The target is a PPOX class F420-dependent oxidoreductase from a Gammaproteobacteria bacterium.

Target sequence: MDINARYISFRTFRRSGIAVDTPVWFASVDPDSHYLFSAADAGKVKRVKNSSTAQMATCDMRGGTLGLWHDCHAYVVLDSAETNIAYALLTRKYGWQMRFTNFFSRLSGRINQRAVIRLESGK

Starting minibinder: MSSSSSSSEKERLMRKLFEVFLKYFNSQDDDGDDDKDELEREFFQLLDLIDKNGSISPKEAFRYFFKLFFEYRKR

The two are predicted to dock like this:
């Protein structure tokens, strides 16, 4: 997978087995380990809590121009130190846009209502 | 003029971004719908579009959005 791509389509599954694809920002530790973030009450977070089974593919901002799908496992990160690493990587990759997002999340009182998800490929 | 259009486009995109932001934070009582996922996608998509199309500086983006945010809160 091209870890320099701006978006991945993050595929998670409902209990029914129906796939739900959401384009997300992501940042990589290495070719097999990646982080994304979302509101803690977003559908993708709920689906990850039900099942760690997921897939990812690079995409454009609309979820098009899909790369190859890769199987992965997705976990909500609970460790605060790991969460800080994830946000640091995301801030390095997305620059002012990530700082913008963080600033207004703080101003609105929502900064602590976010979740970090770790993706591990190479099952 | 293309520079006048560019300035008007900046304002339009920043207002749209703010509208999505408000919906995101005000639509929290959904019973398991994917509305948050869609609003998040739309927010980041608009933020990228503003960066690419509007030639807006980070400073301008912060200033405009903060102004809209502050005016909204004055109610």
């Amino acid at each position: 997978m091209d870890i320099n791509a701006r978006y991945i389509s993050f595929r998670t599954f409902r209990r029914s087995g129906i796939a739900v694809d959401t384009p997300v920002w992501f940042a990589s530790v290495d070719p097999d380990s990646h982080y994304l973030f979302s509101a803690a009450d977003a559908g993708k977070v709920k689906r990850v809590k039900n099942s760690s089974t997921a897939q990812m593919a690079t995409c454009d901002m609309r979820g098009g121009t899909l790369g190859l799908w890769h199987d992965c496992h997705a976990y909500v990160v609970l460790d605060s130190a790991e969460t800080n690493i994830a946000y640091a990587l995301l801030t390095r990759k997305y620059g002012w846009q990530m700082r913008f997002t963080n600033f207004f999340s703080r101003l609105s009182g929502r900064i602590n209502q976010r979740a970090v998800i770790r993706l591990e490929s190479g099952k | 003029m293309s520079s006048s259009s560019s300035s008007s486009e900046k304002e339009r995109l920043m207002r749209k971004l703010f509208e999505v932001f408000l919906k995101y934070f005000n639509s929290q009582d959904d019973d398991g719908d994917d509305d948050k996922d869609e609003l998040e996608r739309e927010f980041f998509q608009l933020l990228d579009l503003i960066d690419k199309n509007g030639s807006i500086s980070p400073k301008e983006a912060f200033r405009y959005f903060f102004k809209l945010f502050f005016e909204y809160r004055k109610r």

All structures and binding effects described here are computed; none are measured.

## Round 1: Positions 25 and 43

Problem: What does F25I/F43Y do to the starting binder?

Solution: Predicted binding is improved, and this design becomes the parent, the running best on which edits are made. Ile25 keeps the old phenylalanine's contacts with target Ser108 and Arg110. Tyr43 trades contact with target Phe100 for packing and a hydrogen bond with Thr101. That bond may help, though neither edit is tested alone.

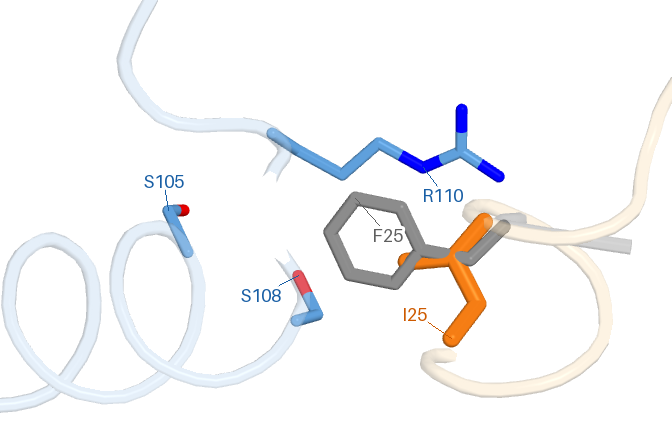
F25I near Ser105, Ser108 and Arg110, with the old side chain gray, the new one orange and target residues blue. Throughout, dashed lines are the polar contacts of just the one model drawn; a bond that most other predictions lack is treated as absent in the text.

## Round 2: Positions 17 and 62

Problem: How does L17W/F62D fare against the parent?

Solution: Predicted affinity is much lower. Trp17 adds target Phe104 to the leucine's contact with Phe100. Asp62 forms a salt bridge with target Arg99 but abandons Phe100 and Phe103, probably a poor trade on such a hydrophobic surface.

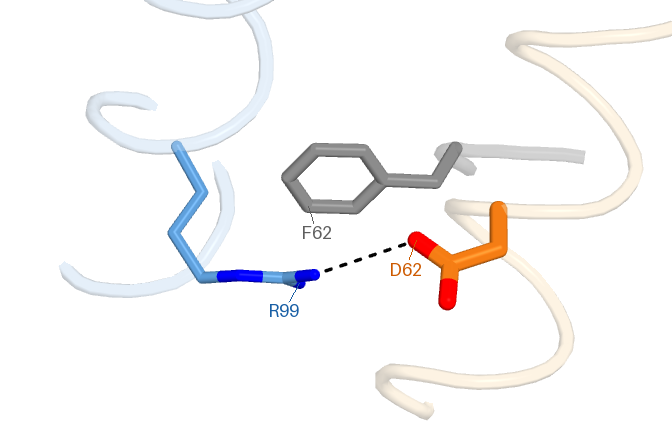
F62D beside target Arg99, with the old binder overlaid on the new pose.

## Round 3: Positions 29 and 49

Problem: Does D29P/L49K make a difference?

Solution: Predicted binding is essentially unchanged, so the parent stays. In a binder loop, Pro29 gives up a salt bridge to target Lys46 but also removes a negative charge near Asp41, effects that may cancel. Position 49 has no lasting target contact either way.

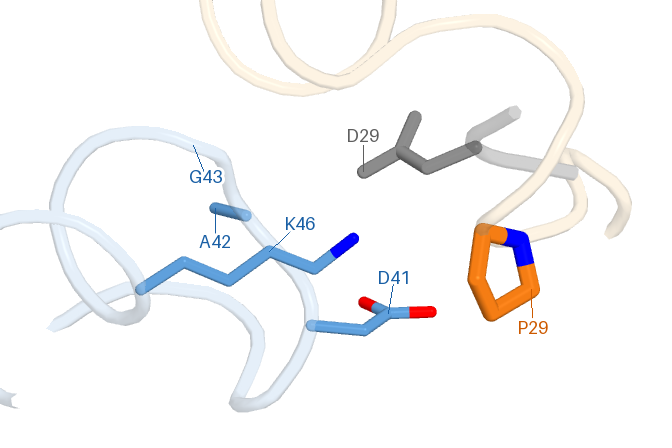
D29P with target Asp41, Ala42, Gly43 and Lys46.

## Round 4: Positions 34 and 37

Problem: What happens when D34N/D37Q turns acids into amides?

Solution: The calculation strongly disfavors it. On the binder's second helix, Asp34 pairs with target Arg14 and Arg47, and Asp37 with Lys44 and Arg47. Asn34 loses steady contact, while Gln37 hydrogen-bonds to target Thr22 and Arg47. Neutral groups seem to be poor substitutes against this positive cluster.

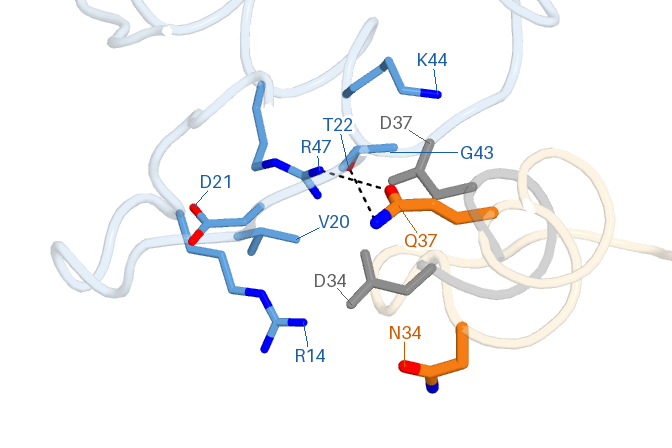
D34N/D37Q facing target Arg14, Thr22, Lys44 and Arg47.

## Round 5: Positions 51 and 65

Problem: What is the effect of D51N/F65W?

Solution: Predicted affinity holds about level, and the parent is retained. Asn51 loses the aspartate's hydrogen bond to target Trp96 but still rests against Trp96 and Gln97. Trp65 covers target Phe100 and Phe104 as the phenylalanine does, suggesting room for a larger ring.

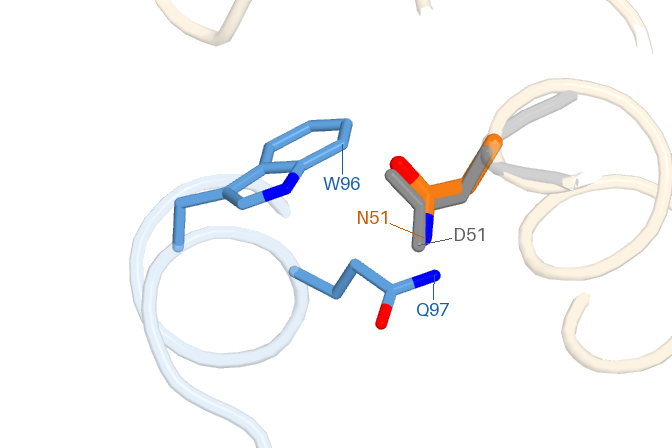
D51N beside target Trp96 and Gln97.

## Round 6: Positions 37 and 48

Problem: How does the binder respond to the aromatics of D37Y/D48W?

Solution: Predicted binding is sharply reduced. Tyr37 keeps contact with target Thr22 but loses the salt bridges to Lys44 and Arg47. Trp48 lies against target Arg6 and Met61, without the aspartate's salt bridge to Arg6 or hydrogen bond to Tyr7. Bulk apparently cannot replace these polar interactions.

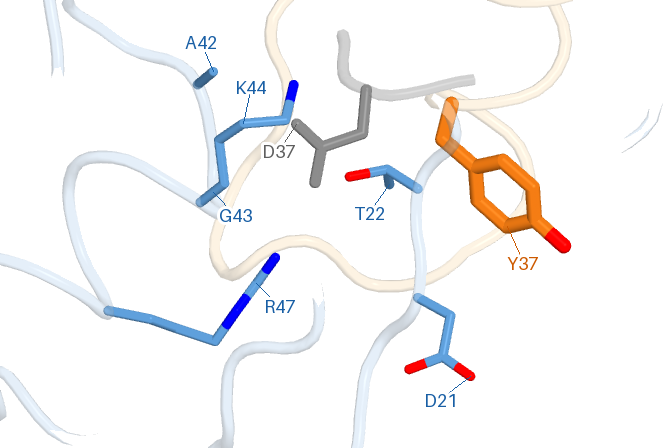
D37Y near target Thr22, Lys44 and Arg47.

## Round 7: Positions 36 and 43

Problem: Where does K36I/Y43N leave the design?

Solution: Its predicted affinity is far lower. Ile36 touches target Asp41 but cannot form the lysine's salt bridge with it. Asn43, much shorter than tyrosine, only grazes target Thr101 and loses the hydrogen bond. Either loss could be responsible.

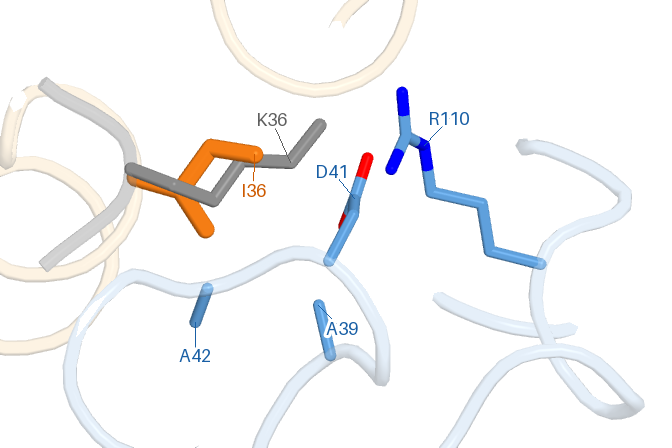
K36I with target Ala39, Asp41, Ala42 and Arg110.

## Round 8: Positions 25 and 40

Problem: What comes of I25V/E40L?

Solution: The pair is disfavored by the calculation. Glu40 hydrogen-bonds to target Ser38 and the Ala39 backbone and pairs with Lys44; nonpolar leucine can do none of this and hardly meets the surface. Val25 still touches target Arg110 but loses its backbone hydrogen bond there, along with the Ser108 contact.

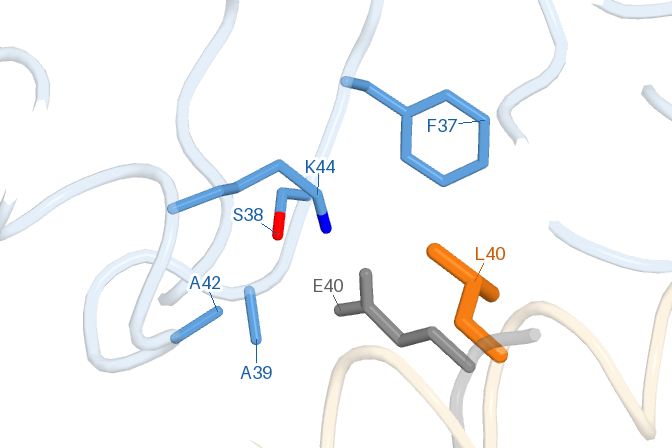
E40L near target Phe37, Ser38, Ala39 and Lys44.

## Round 9: Positions 61 and 65

Problem: What does A61G/F65Y do on the binder's third helix?

Solution: Predicted binding is greatly reduced. Ala61 nestles against target Trp96 and Phe100, whereas glycine just brushes Phe100 and tends to destabilize helices. Tyr65 keeps the contacts with target Phe100 and Phe104, although its hydroxyl may be awkward there. Glycine is a plausible but unproven cause.

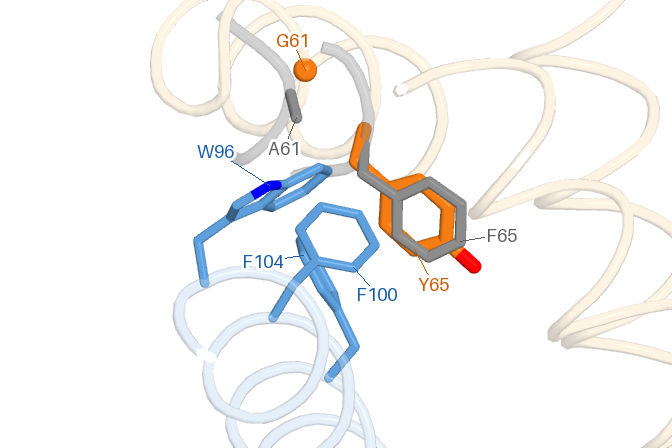
A61G/F65Y against target Trp96, Phe100 and Phe104.

## Round 10: Positions 26 and 62

Problem: How does N26F/F62L compare with the parent?

Solution: Predicted affinity is lower. Phe26 reaches target Ser108 and Arg110, where asparagine makes only a glancing contact, but neighboring binder Ile25 loses its backbone hydrogen bond. Leu62 touches target Phe100 and Phe104 and leaves Phe103, hinting that hydrophobicity alone is not enough here.

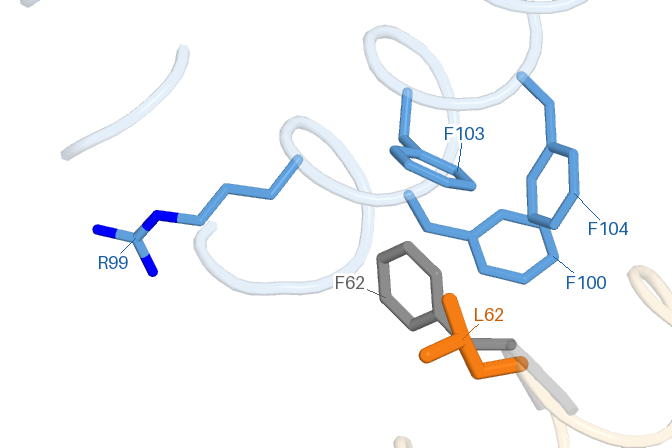
F62L among target Arg99, Phe100, Phe103 and Phe104.

## Round 11: Positions 21 and 41

Problem: What follows from F21Y/R41F?

Solution: Predicted affinity is higher, and this design becomes the parent. On the binder's first helix, Tyr21 preserves the ring's packing against target Phe104 and Ser108 while adding hydrogen bonds to Ser108 and the backbone of Phe104 and Ser105. Where binder Arg41 meets only target Pro23, Phe41 also reaches Tyr7, Met61 and Arg62. Both changes could contribute.

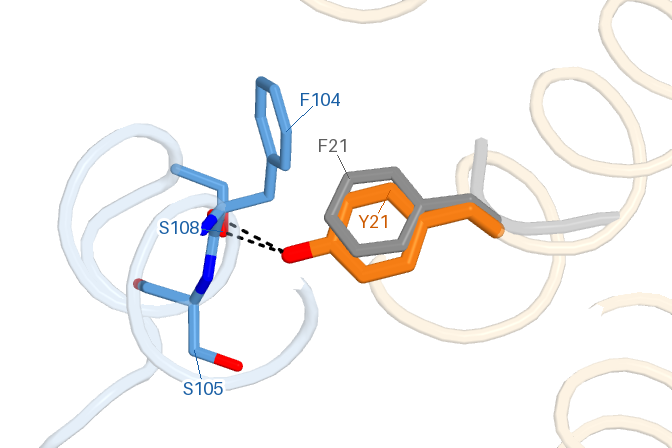
F21Y beside target Phe104, Ser105 and Ser108.

## Round 12: Positions 29 and 62

Problem: How do the smaller residues of D29G/F62V fare?

Solution: They are heavily disfavored by the calculation. Gly29 exchanges the aspartate's contacts with target Ala42, Gly43 and Lys46 for a backbone hydrogen bond to Asp41. Val62 keeps target Phe100 but loses Phe103, and as a branched residue it also suits a helix poorly.

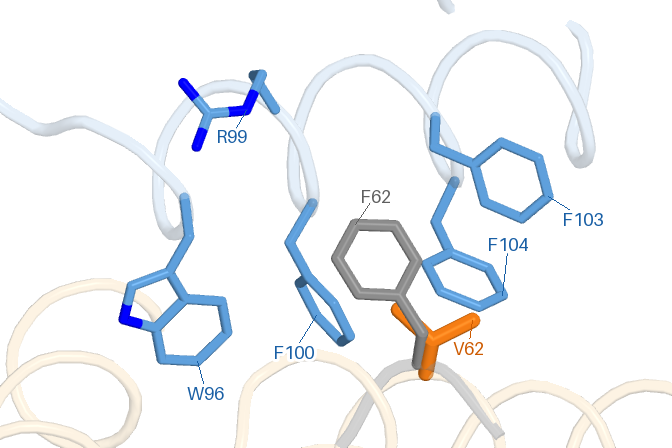
F62V with target Trp96, Phe100, Phe103 and Phe104.

## Round 13: Positions 21 and 48

Problem: What does Y21S/D48H change?

Solution: Predicted affinity is much lower than the parent's. Ser21 still touches target Phe104, but its hydroxyl seems too close to the binder backbone to make the tyrosine's hydrogen bonds. His48 keeps a hydrogen bond to target Tyr7 while losing the one to Gln97 and the salt bridge to Arg6.

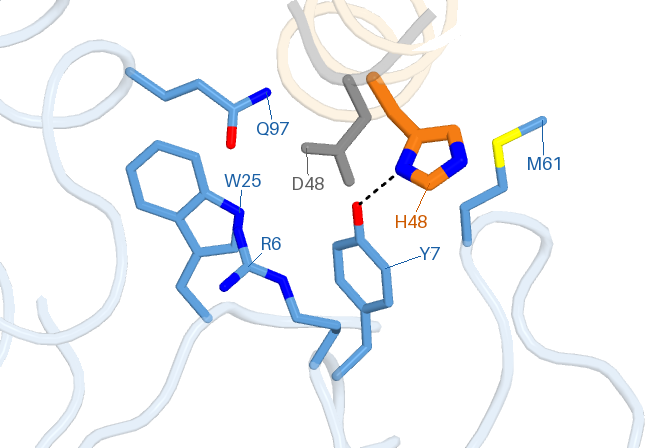
D48H near target Arg6, Tyr7, Met61 and Gln97.

## Round 14: Positions 29 and 32

Problem: Does D29G/G32E in the binder's loop matter?

Solution: Predicted binding is about the same, and the parent stays. Gly29 retains a backbone hydrogen bond to target Lys46, and Glu32 gains one to Arg14. Since D29G is tolerated here, F62V is the likelier cause of the drop in round 12.

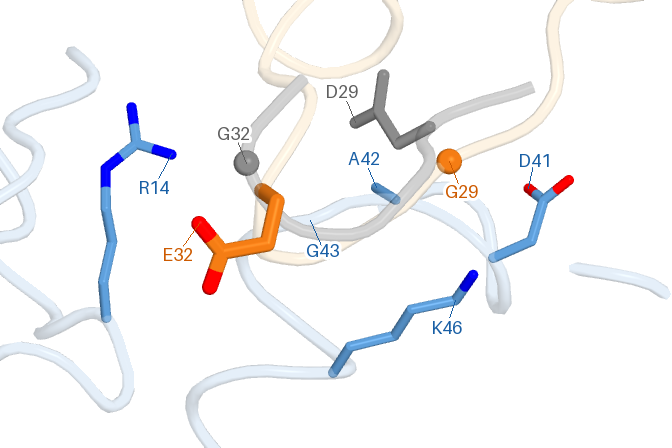
D29G/G32E with target Arg14, Asp41, Gly43 and Lys46.

## Round 15: Positions 28 and 68

Problem: What is the result of Q28D/L68F?

Solution: The calculation shows no real preference, so neither edit is kept. Binder Gln28 only skims target Asp41, and Asp28 makes no lasting contact. Position 68 stays off the target as either leucine or phenylalanine.

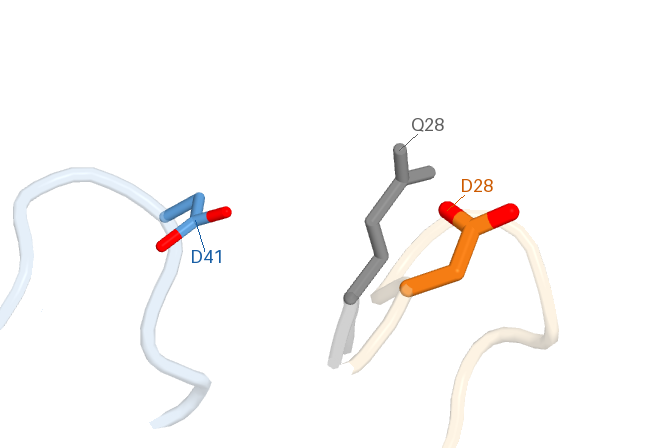
Q28D near target Asp41.

## Round 16: Positions 36 and 65

Problem: How does the interface respond to K36E/F65V?

Solution: Predicted binding is strongly reduced. Glu36 replaces the salt bridge to target Asp41 with a like charge nearby, which probably repels. Val65 still contacts target Phe100 and Phe104 and adds Phe103, though it offers less surface than a ring and may share the blame.

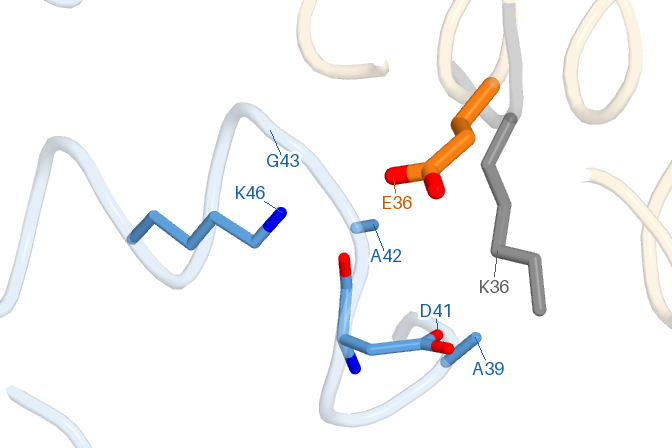
K36E beside target Ala39, Asp41 and Ala42.

## Round 17: Positions 27 and 37

Problem: What does S27V/D37N do?

Solution: It leaves predicted affinity lower. Binder position 27 is marginal to the interface before and after. Asn37 has nearly the shape of aspartate and hydrogen-bonds to target Lys44, yet loses the salt bridges to Lys44 and Arg47. As with glutamine and tyrosine here, the missing charge is the likely cost.

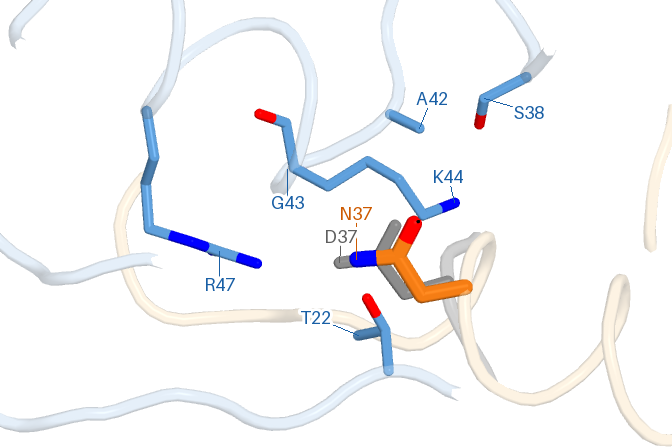
D37N with target Thr22, Gly43, Lys44 and Arg47.

## Round 18: Positions 53 and 62

Problem: How does N53T/F62S turn out?

Solution: Predicted binding is reduced. Binder position 53 has no steady target contact either way, while Ser62 loses target Phe103 and only brushes Phe100 and Phe104. Every replacement of binder Phe62 gives up Phe103, though the contacts do not explain why the serine design suffers less than the valine one.

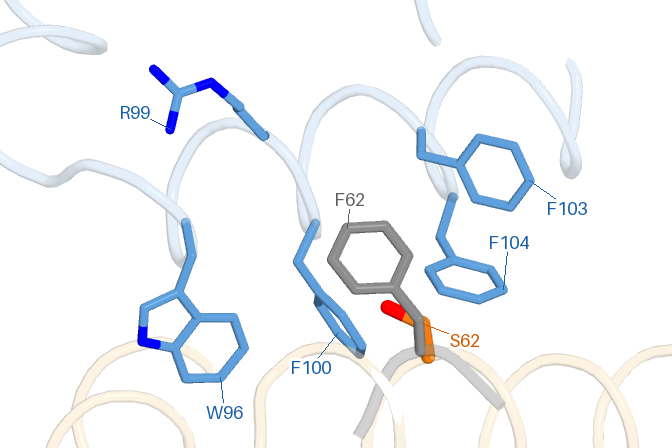
F62S facing target Trp96, Phe100, Phe103 and Phe104.

## What the target wants

The best design is the parent from round 11, which carries F21Y/F25I/R41F/F43Y. It has a confidently modelled interface and higher predicted affinity than the start.

Final sequence: MSSSSSSSEKERLMRKLFEVYLKYINSQDDDGDDDKDELEFEYFQLLDLIDKNGSISPKEAFRYFFKLFFEYRKR

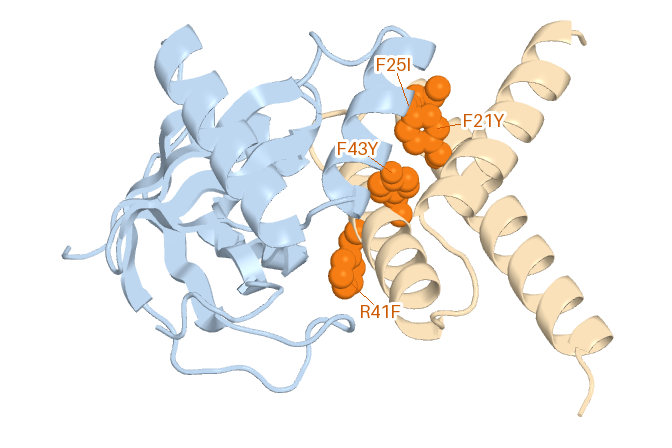
The final complex, with the target pale blue, the binder pale orange and side chains that differ from the start as orange spheres.

Because the edits come in pairs, preferences at single positions are inferences. Against the target's helical face of Trp96, Phe100, Phe103 and Phe104, the predictions favor close hydrophobic packing from binder Ala61, Phe62 and a large nonpolar ring at 65. At its edges they favor binder Tyr21 and Tyr43, which combine packing with hydrogen bonds, and accommodate Ile25. Binder Phe41 suits the separate patch around target Tyr7, Pro23 and Met61.

Elsewhere, the predictions favor matched charges along the binder's second helix: Asp34, Asp37 and Glu40 against target Arg14, Lys44 and Arg47, Asp48 against target Arg6, and Lys36 against target Asp41. They disfavor neutralizing or reversing those charges, replacing binder Phe62, or shrinking the tyrosines. Binder positions 28, 29, 32, 49, 51 and 68 tolerate the substitutions tried, with no predicted gain.